Side-chain substitutions in a minibinder directed at a DjlA N-terminal domain-containing protein

The target was a co-chaperone DjlA N-terminal domain-containing protein from Cyclobacteriaceae, and the sequence used may represent one domain of it: MADKTAYNNLKGLLEGISADGRISSNEFQALKSWCQTHQQLAEEKKVFGLFHKKILKIVSDGKVTSEEIGEMKQILNKYEYYFNLSVDLKADLHFLQGICYGIMADGDINKYELHMLKQWLSDNAPIRTTKPFDEIYGIIESVLEDGKIDDEEYKKLQTYFKEFIKLE

The site was a broad, mostly helical surface, running from the target's Lys54 and Lys78, past Tyr81 and Leu89, to a loop bearing Arg128 and a hydrophobic region around Phe161 and Phe164. The starting binder had 75 residues and lay across this surface with two helices: DEEEKKLFREFIPQYEKFARKARKLTARYAKRFFRKKDEGAPPAEVNALLIITVFLMDKYDRALSRIAFYKAELQ

Folding the sequences together gives this model.
């Protein structure tokens, strides 16, 4: 909880630094402040402590370049599972079911429900360019627009889901 | 470093457990999707089952990728 909040605060700070990797004096002070503010938490939480130590090492060199911003982003990626993508599949499924039940109750998708579903999918299943997901998400988009699954799409889905069904 | 590798060794079983759960749920919802489609159930119900199935399949695939990543880091 506190460690998840601290992790995401740093993630947001790094996303706020421009794409060219130039860091302002204020942004550098925010990084230093983040390290100092969460020092006690780093002593209390083992995994957060390892994460905080890696970030502190970069920041305490006294100079944060575009290479070091990239290094911090790589460290965030290594720890993302622990802080944000916990093994709570149940909560994600329940939220998605709630949206889908709203659609089923109406018998149709209204603009509000469609927007919520698209936003939630964008946040939780970002666009993929590799097979089979590029084709699968294309099918989802088409189905959300016209409300039907055509024969060609259904055949593709049979191919993609068959592995899961026959193994139990 | 050595502490980080220890941590990644702890992550792998957690991702494996998550992947097993996601795979089972994917199979369950995929079976429902095909059954409801074949029965001629209302399109809204069929479409909801499709979306849930794809979401679970995506979560499974991402978990496998994370497992592979951590295993490579330990070599």
């Amino acid at each position: 909880m506190a460690d998840k909040t601290a992790y995401n605060n740093l993630k947001g700070l790094l996303e706020g630094i421009s794409a060219d990797g130039r860091i302002s004096s204020n942004e550098f002070q925010a990084l230093k402040s983040w390290c100092q503010t969460h020092q006690q938490l780093a002593e209390e939480k083992k995994v957060f402590g390892l994460f905080h130590k890696k970030i502190l090492k970069i920041v305490s060199d006294g100079k944060v370049t575009s290479e070091e911003i990239g290094e911090m982003k790589q460290i965030l990626n290594k720890y993302e599972y622990y802080f944000n993508l916990s093994v709570d599949l149940k909560a994600d499924l329940h939220f998605l079911q709630g949206i889908c039940y709203g659609i089923m109750a109406d018998g149709d998708i209204n603009k509000y429900e469609l927007h919520m579903l698209k936003q939630w999918l964008s946040d939780n299943a970002p666009i993929r360019t590799t097979k089979p997901f590029d084709e699968i998400y294309g099918i989802i988009e088409s189905v959300l627009e016209d409300g039907k699954i055509d024969d060609e799409e259904y055949k593709k889905l049979q191919t993609y889901f068959k592995e899961f069904i026959k193994l139990e | 470093d050595e502490e980080e590798k220890k941590l990644f060794r702890e992550f792998i079983p957690q991702y494996e457990k998550f992947a097993r759960k996601a795979r089972k749920l994917t199979a369950r919802y995929a079976k429902r999707f095909f059954r409801k489609k074949d029965e001629g159930a209302p399109p809204a119900e069929v479409n909801a089952l499709l979306i849930i199935t794809v979401f679970l399949m995506d979560k499974y695939d991402r978990a496998l990728s994370r497992i592979a990543f951590y295993k490579a880091e330990l070599q």

All structures were modeled, and every effect on binding is an estimate that has not been checked by experiment. Each variant was made from the best design so far, called the incumbent, and compared with it. All substitutions were in the binder.

Arg66Ala was predicted to come out ahead of the starting design. On the second helix, arginine had only grazed the target's Asn77, Tyr81 and Leu85, whereas alanine packed against Tyr81. The binder's Tyr15 and Ser65 also gained contacts with that tyrosine. A small side chain probably let the helix settle against the ring, and this variant became the incumbent.

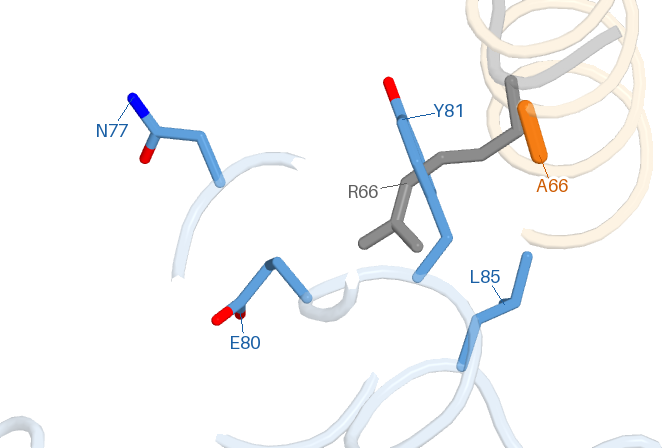
Arg66Ala near the target's Asn77, Tyr81 and Leu85, with the old side chain in gray, the new one in orange and target residues in blue. Throughout, dashed lines are the polar contacts of just the one model drawn; the discussion ignores those that don't recur across predictions.

In the Lys59Gln variant, predicted recognition of the target was poorer. Lysine, on the second helix, had packed against the target's Leu89 and formed a salt bridge with Asp92. Glutamine kept the packing and hydrogen-bonded to the backbone of the target's Ser86, but this neutral bond apparently did not make up for the lost charge pair. Lysine was retained.

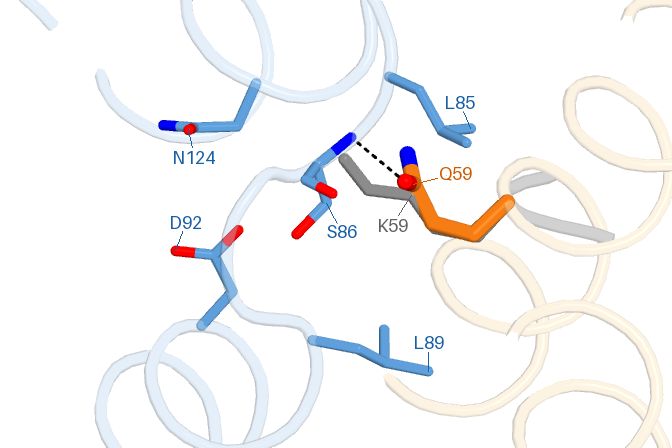
Lys59Gln beside the target's Ser86, Leu89 and Asp92.

The Ala48Ser variant performed on par with the incumbent in the model. Both residues packed from the second helix against the target's Cys100. The added hydroxyl found no steady hydrogen-bond partner on the target and seemed merely to be tolerated, and alanine stayed.

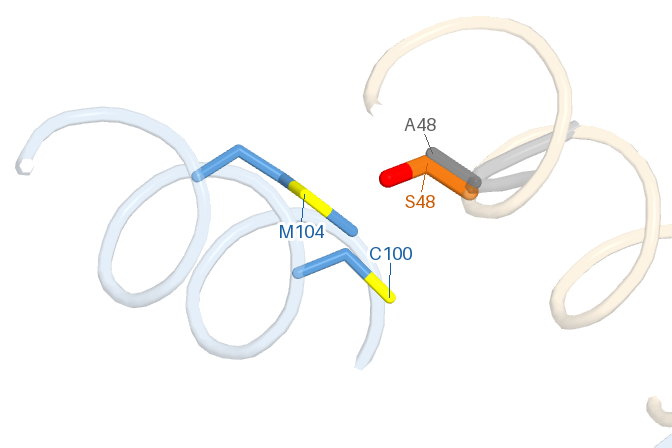
Ala48Ser with the target's Cys100 and Met104.

The Phe34Leu variant's computed affinity was about the same as the incumbent's. Phenylalanine, late in the first helix, had spread over the target's Tyr154, Leu157, Gln158, Phe161 and Ile165. Leucine reached only Tyr154 and Gln158, while its backbone hydrogen-bonded to Tyr154. The full aromatic footprint thus appeared dispensable, but the substitution brought no gain and was not kept.

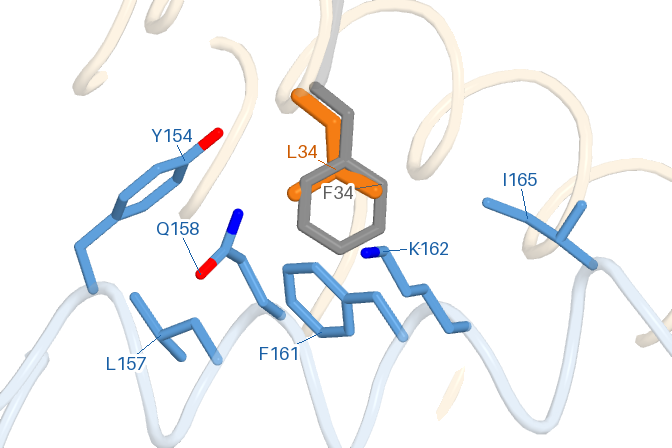
Phe34Leu among the target's Tyr154, Leu157, Gln158, Phe161 and Ile165.

The predicted effect of Ala27Tyr was much weaker binding. Alanine had held the first helix close to the target's Phe164 and Glu168. Tyrosine packed instead against Ile165 and Leu167, and the binder's Arg23, one turn away, lost its contacts with the target's Phe164 and Leu167. The ring was probably too bulky for such a close approach, and the variant was discarded.

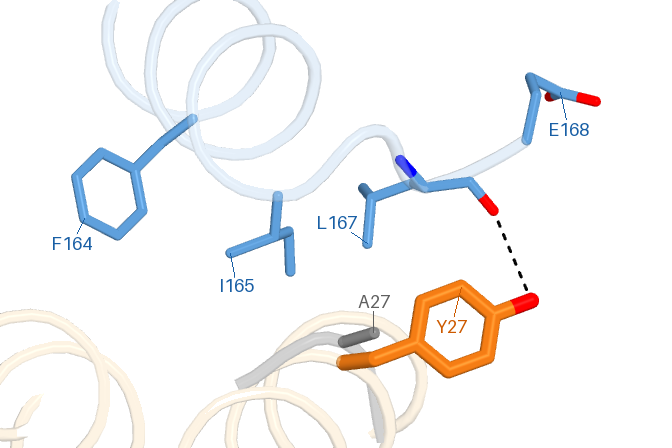
Ala27Tyr against the target's Phe164, Ile165, Leu167 and Glu168.

If tested, Asp58Ser would be expected to come out level with the incumbent. Aspartate, on the second helix, had formed a salt bridge with the target's Arg128 and packed against Phe133, while serine made only glancing contact with Ala125, Phe133 and Tyr137. The bridge may have contributed little on balance, since charged groups pay a price for shedding water. Aspartate remained.

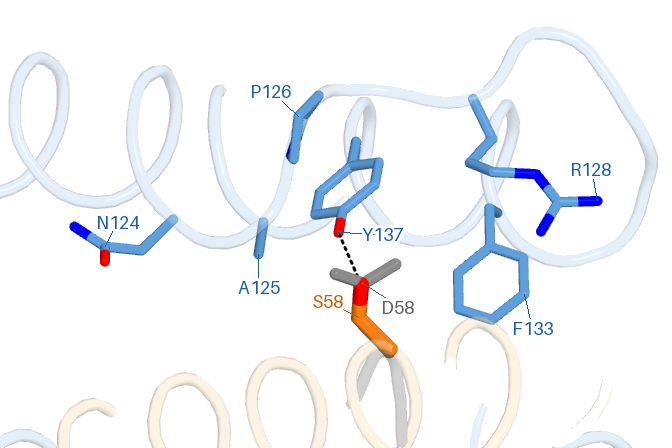
Asp58Ser near the target's Ala125, Arg128, Phe133 and Tyr137.

With Tyr70Met, modeled recognition of the target was poorer. Tyrosine, near the end of the second helix, had hydrogen-bonded to the backbone of the target's Lys78 and packed against Tyr81. Methionine made no stable contact, and the binder's Glu4 also lost its salt bridge to the target's Lys54. A rigid ring with a hydroxyl seemed better able to secure this end of the interface, and tyrosine was kept.

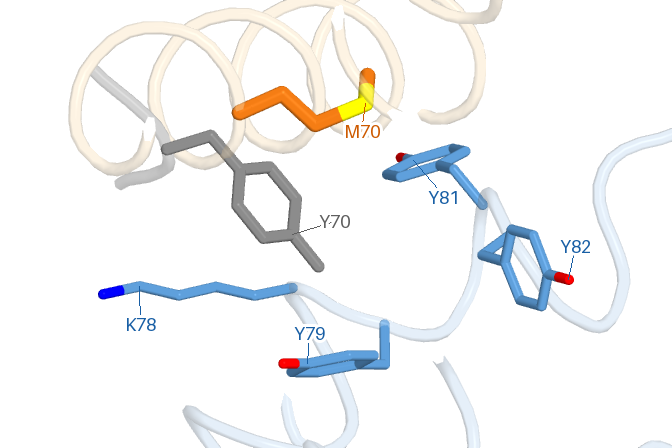
Tyr70Met beside the target's Lys78, Tyr79, Tyr81 and Tyr82.

The Asp58Glu variant was predicted to perform worse than the incumbent. Glutamate preserved the salt bridge with the target's Arg128 and the packing on Phe133, and added packing on Ala125 and Arg128. Farther away, however, the binder's Phe8 and Tyr15 lost contact with the target's Tyr79 and Val87, respectively. Since serine had been tolerated, the extra length may have disturbed the fit. The incumbent stood.

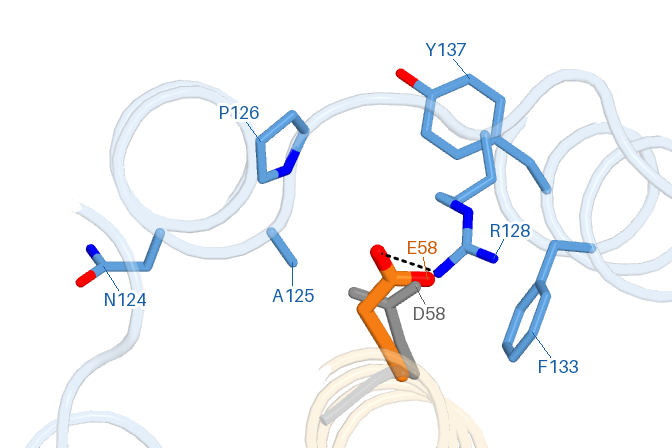
Asp58Glu with the target's Ala125, Arg128 and Phe133.

The Phe18Glu variant's predicted affinity was higher than the incumbent's. Phenylalanine had packed from the first helix against the target's Val87 and Leu89. Glutamate touched only Val87, although the binder's Glu4 gained packing on the target's Tyr79. These contacts did not readily explain the improvement, but a polar residue may have suited a position beside a loop. This variant became the incumbent.

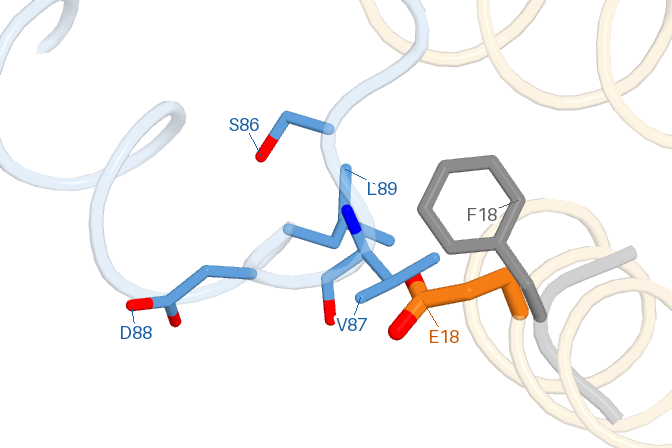
Phe18Glu alongside the target's Ser86, Val87, Asp88 and Leu89.

Lys6Glu, Phe8Asn and Lys31Arg, introduced together on the first helix, were expected to weaken binding greatly. Position 6 had no stable target contact in either form. Asn8 exchanged phenylalanine's packing on the target's Lys78 and Tyr79 for a hydrogen bond to Tyr82, and Arg31 kept contact with the target's Ile165 but not Glu168. Losing the aromatic packing was a plausible cause, but no substitution was examined alone, and none was kept.

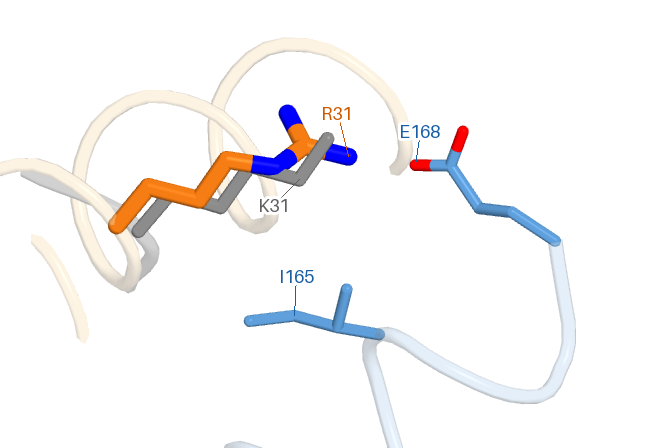
Lys31Arg with the target's Ile165 and Glu168.

Arg62Tyr was predicted to fall behind the incumbent. Arginine, on the second helix, had packed against the target's Leu85 and Arg128 and hydrogen-bonded to the backbone of Asn124. Tyrosine removed the like-charge pairing with Arg128, packed against Tyr81, Asn84, Pro126 and Arg128, and hydrogen-bonded to Asn84. These local changes looked favorable, so the cost may have lain elsewhere, as the binder's Phe8 and Tyr15 each lost contacts. Arginine stayed in the incumbent.

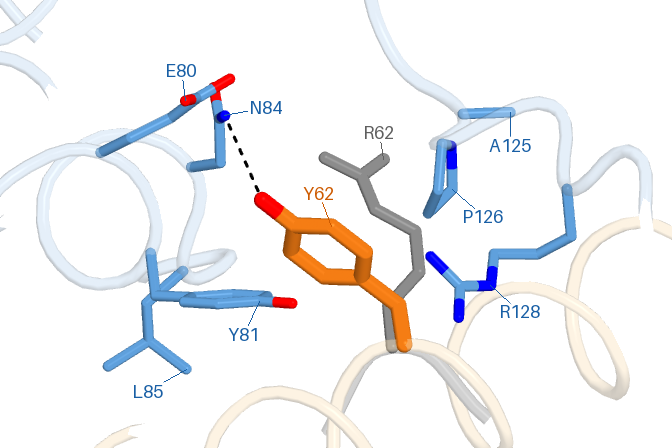
Arg62Tyr among the target's Tyr81, Asn84, Leu85, Pro126 and Arg128.

In the Glu4Lys variant, computed recognition was far poorer. At the start of the first helix, glutamate had formed salt bridges with the target's Lys54 and Lys78, hydrogen-bonded to Tyr79 and packed against Leu50. Lysine held none of these, and the binder's Asp1 and Glu3 lost contacts too. Repulsion from the target's lysines probably loosened this end of the helix, and the variant was rejected.

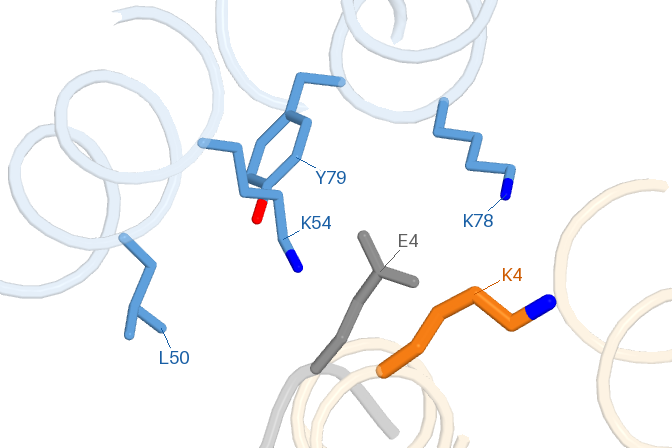
Glu4Lys facing the target's Leu50, Lys54, Lys78 and Tyr79.

Against the target, the Lys37Arg variant was modeled as performing on par with the incumbent. Lysine, at the far end of the first helix, had simply packed against the target's Tyr154. Arginine added a salt bridge to Asp151 and a hydrogen bond to the backbone of Ile149. Such bonds may be worth little at the rim, where water competes for them, and the incumbent was unchanged.

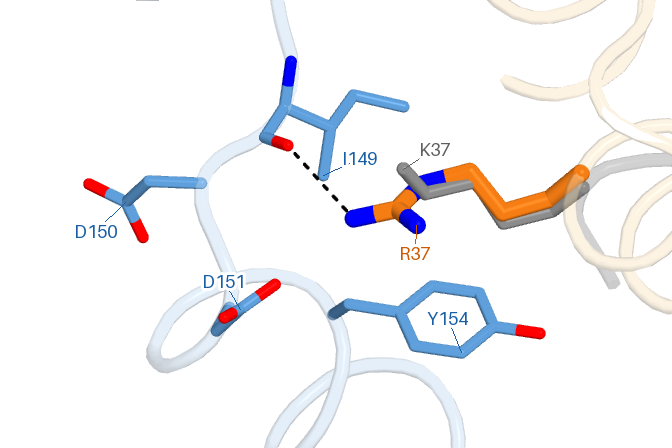
Lys37Arg near the target's Ile149, Asp151 and Tyr154.

The Arg23Trp variant's affinity seemed, by prediction, to match the incumbent's. Arginine had packed from the first helix against the target's Phe164 and Leu167. Tryptophan covered Phe164, Ile165 and Glu168 and hydrogen-bonded to the backbone of Phe164, but the binder's Ala27, Ala30 and Phe34 each lost some packing. The gains and losses may have canceled, and arginine was retained.

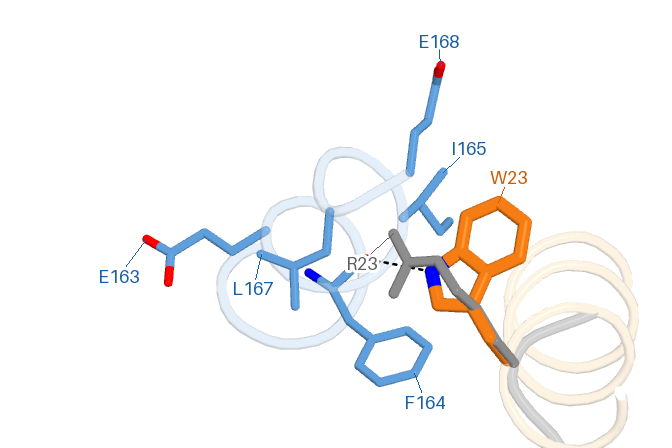
Arg23Trp against the target's Phe164, Ile165, Leu167 and Glu168.

The predicted effect of combining Lys21Leu, Lys37Arg and Arg62Tyr was stronger binding. On the first helix, Lys21 had scarcely reached the target's Leu89, whereas leucine packed against both Leu89 and Lys90. Arg37 and Tyr62 made the same contacts as they had individually, and the binder's Gln14 and Glu18 gained packing on the target's Leu85. Alone, Lys37Arg had been neutral and Arg62Tyr unfavorable, which suggested a role for hydrophobic Leu21. It was never examined separately, however, and the gain may have required the combination. All three passed into the new incumbent.

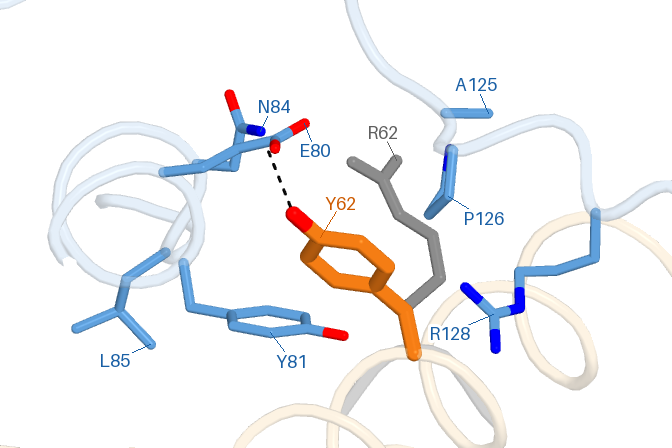
Arg62Tyr in the combined variant, with the target's Tyr81, Asn84, Pro126 and Arg128.

If tested, Tyr62Phe would be expected to come out far behind that incumbent. Phenylalanine still packed against the target's Tyr81, Asn84 and Pro126, but lost the hydrogen bond to Asn84 and the contact with Arg128. The hydroxyl therefore seemed important for seating the ring in this background, even though tyrosine had not helped when introduced alone. Tyrosine was kept.

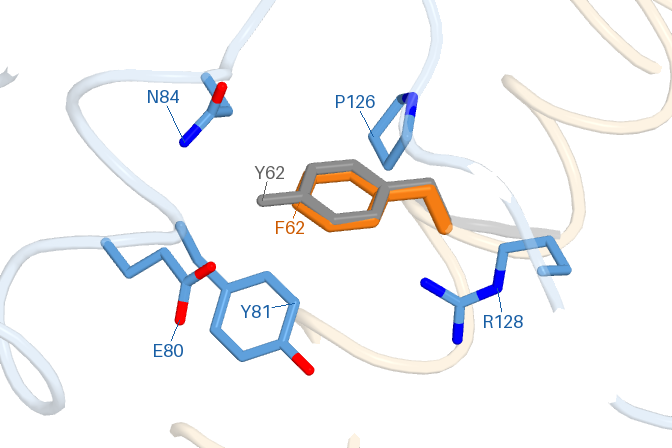
Tyr62Phe among the target's Tyr81, Asn84, Pro126 and Arg128.

The best design overall carried Phe18Glu, Lys21Leu, Lys37Arg, Arg62Tyr and Arg66Ala. It had a confidently modeled interface and was predicted to bind far better than the starting design: DEEEKKLFREFIPQYEKEARLARKLTARYAKRFFRKRDEGAPPAEVNALLIITVFLMDKYDYALSAIAFYKAELQ

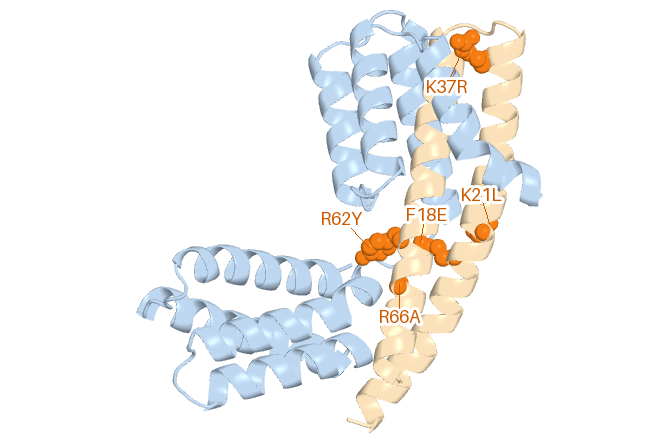
The final complex, with the target in pale blue, the binder in pale orange and side chains that differ from the start as orange spheres.

Taken together, the predictions favored a largely hydrophobic center with specific polar contacts around it. The binder's Phe33, Leu50, Val54, Phe55 and Met57, which were never varied, covered the target's Leu96, Ile136, Ile140 and Phe161. Among the positions examined, the models preferred an acid at binder position 4 facing the target's Lys54 and Lys78, lysine at 59 near Asp92, and alanine at 66 and tyrosine at 70 against Tyr81. Glutamate at binder position 18, which hydrogen-bonded to the target's Ser86 in the final design, was preferred to phenylalanine. Leucine at 21 and hydroxyl-bearing tyrosine at 62 were favored as part of a combination with arginine at 37, while positions 23, 34, 37 and 48 tolerated the single alternatives tried. The features to avoid, on these predictions, were positive charge at 4, bulk at 27, a longer acid at 58, a ring without its hydroxyl at 62 and, less certainly, loss of the aromatic residue at 8.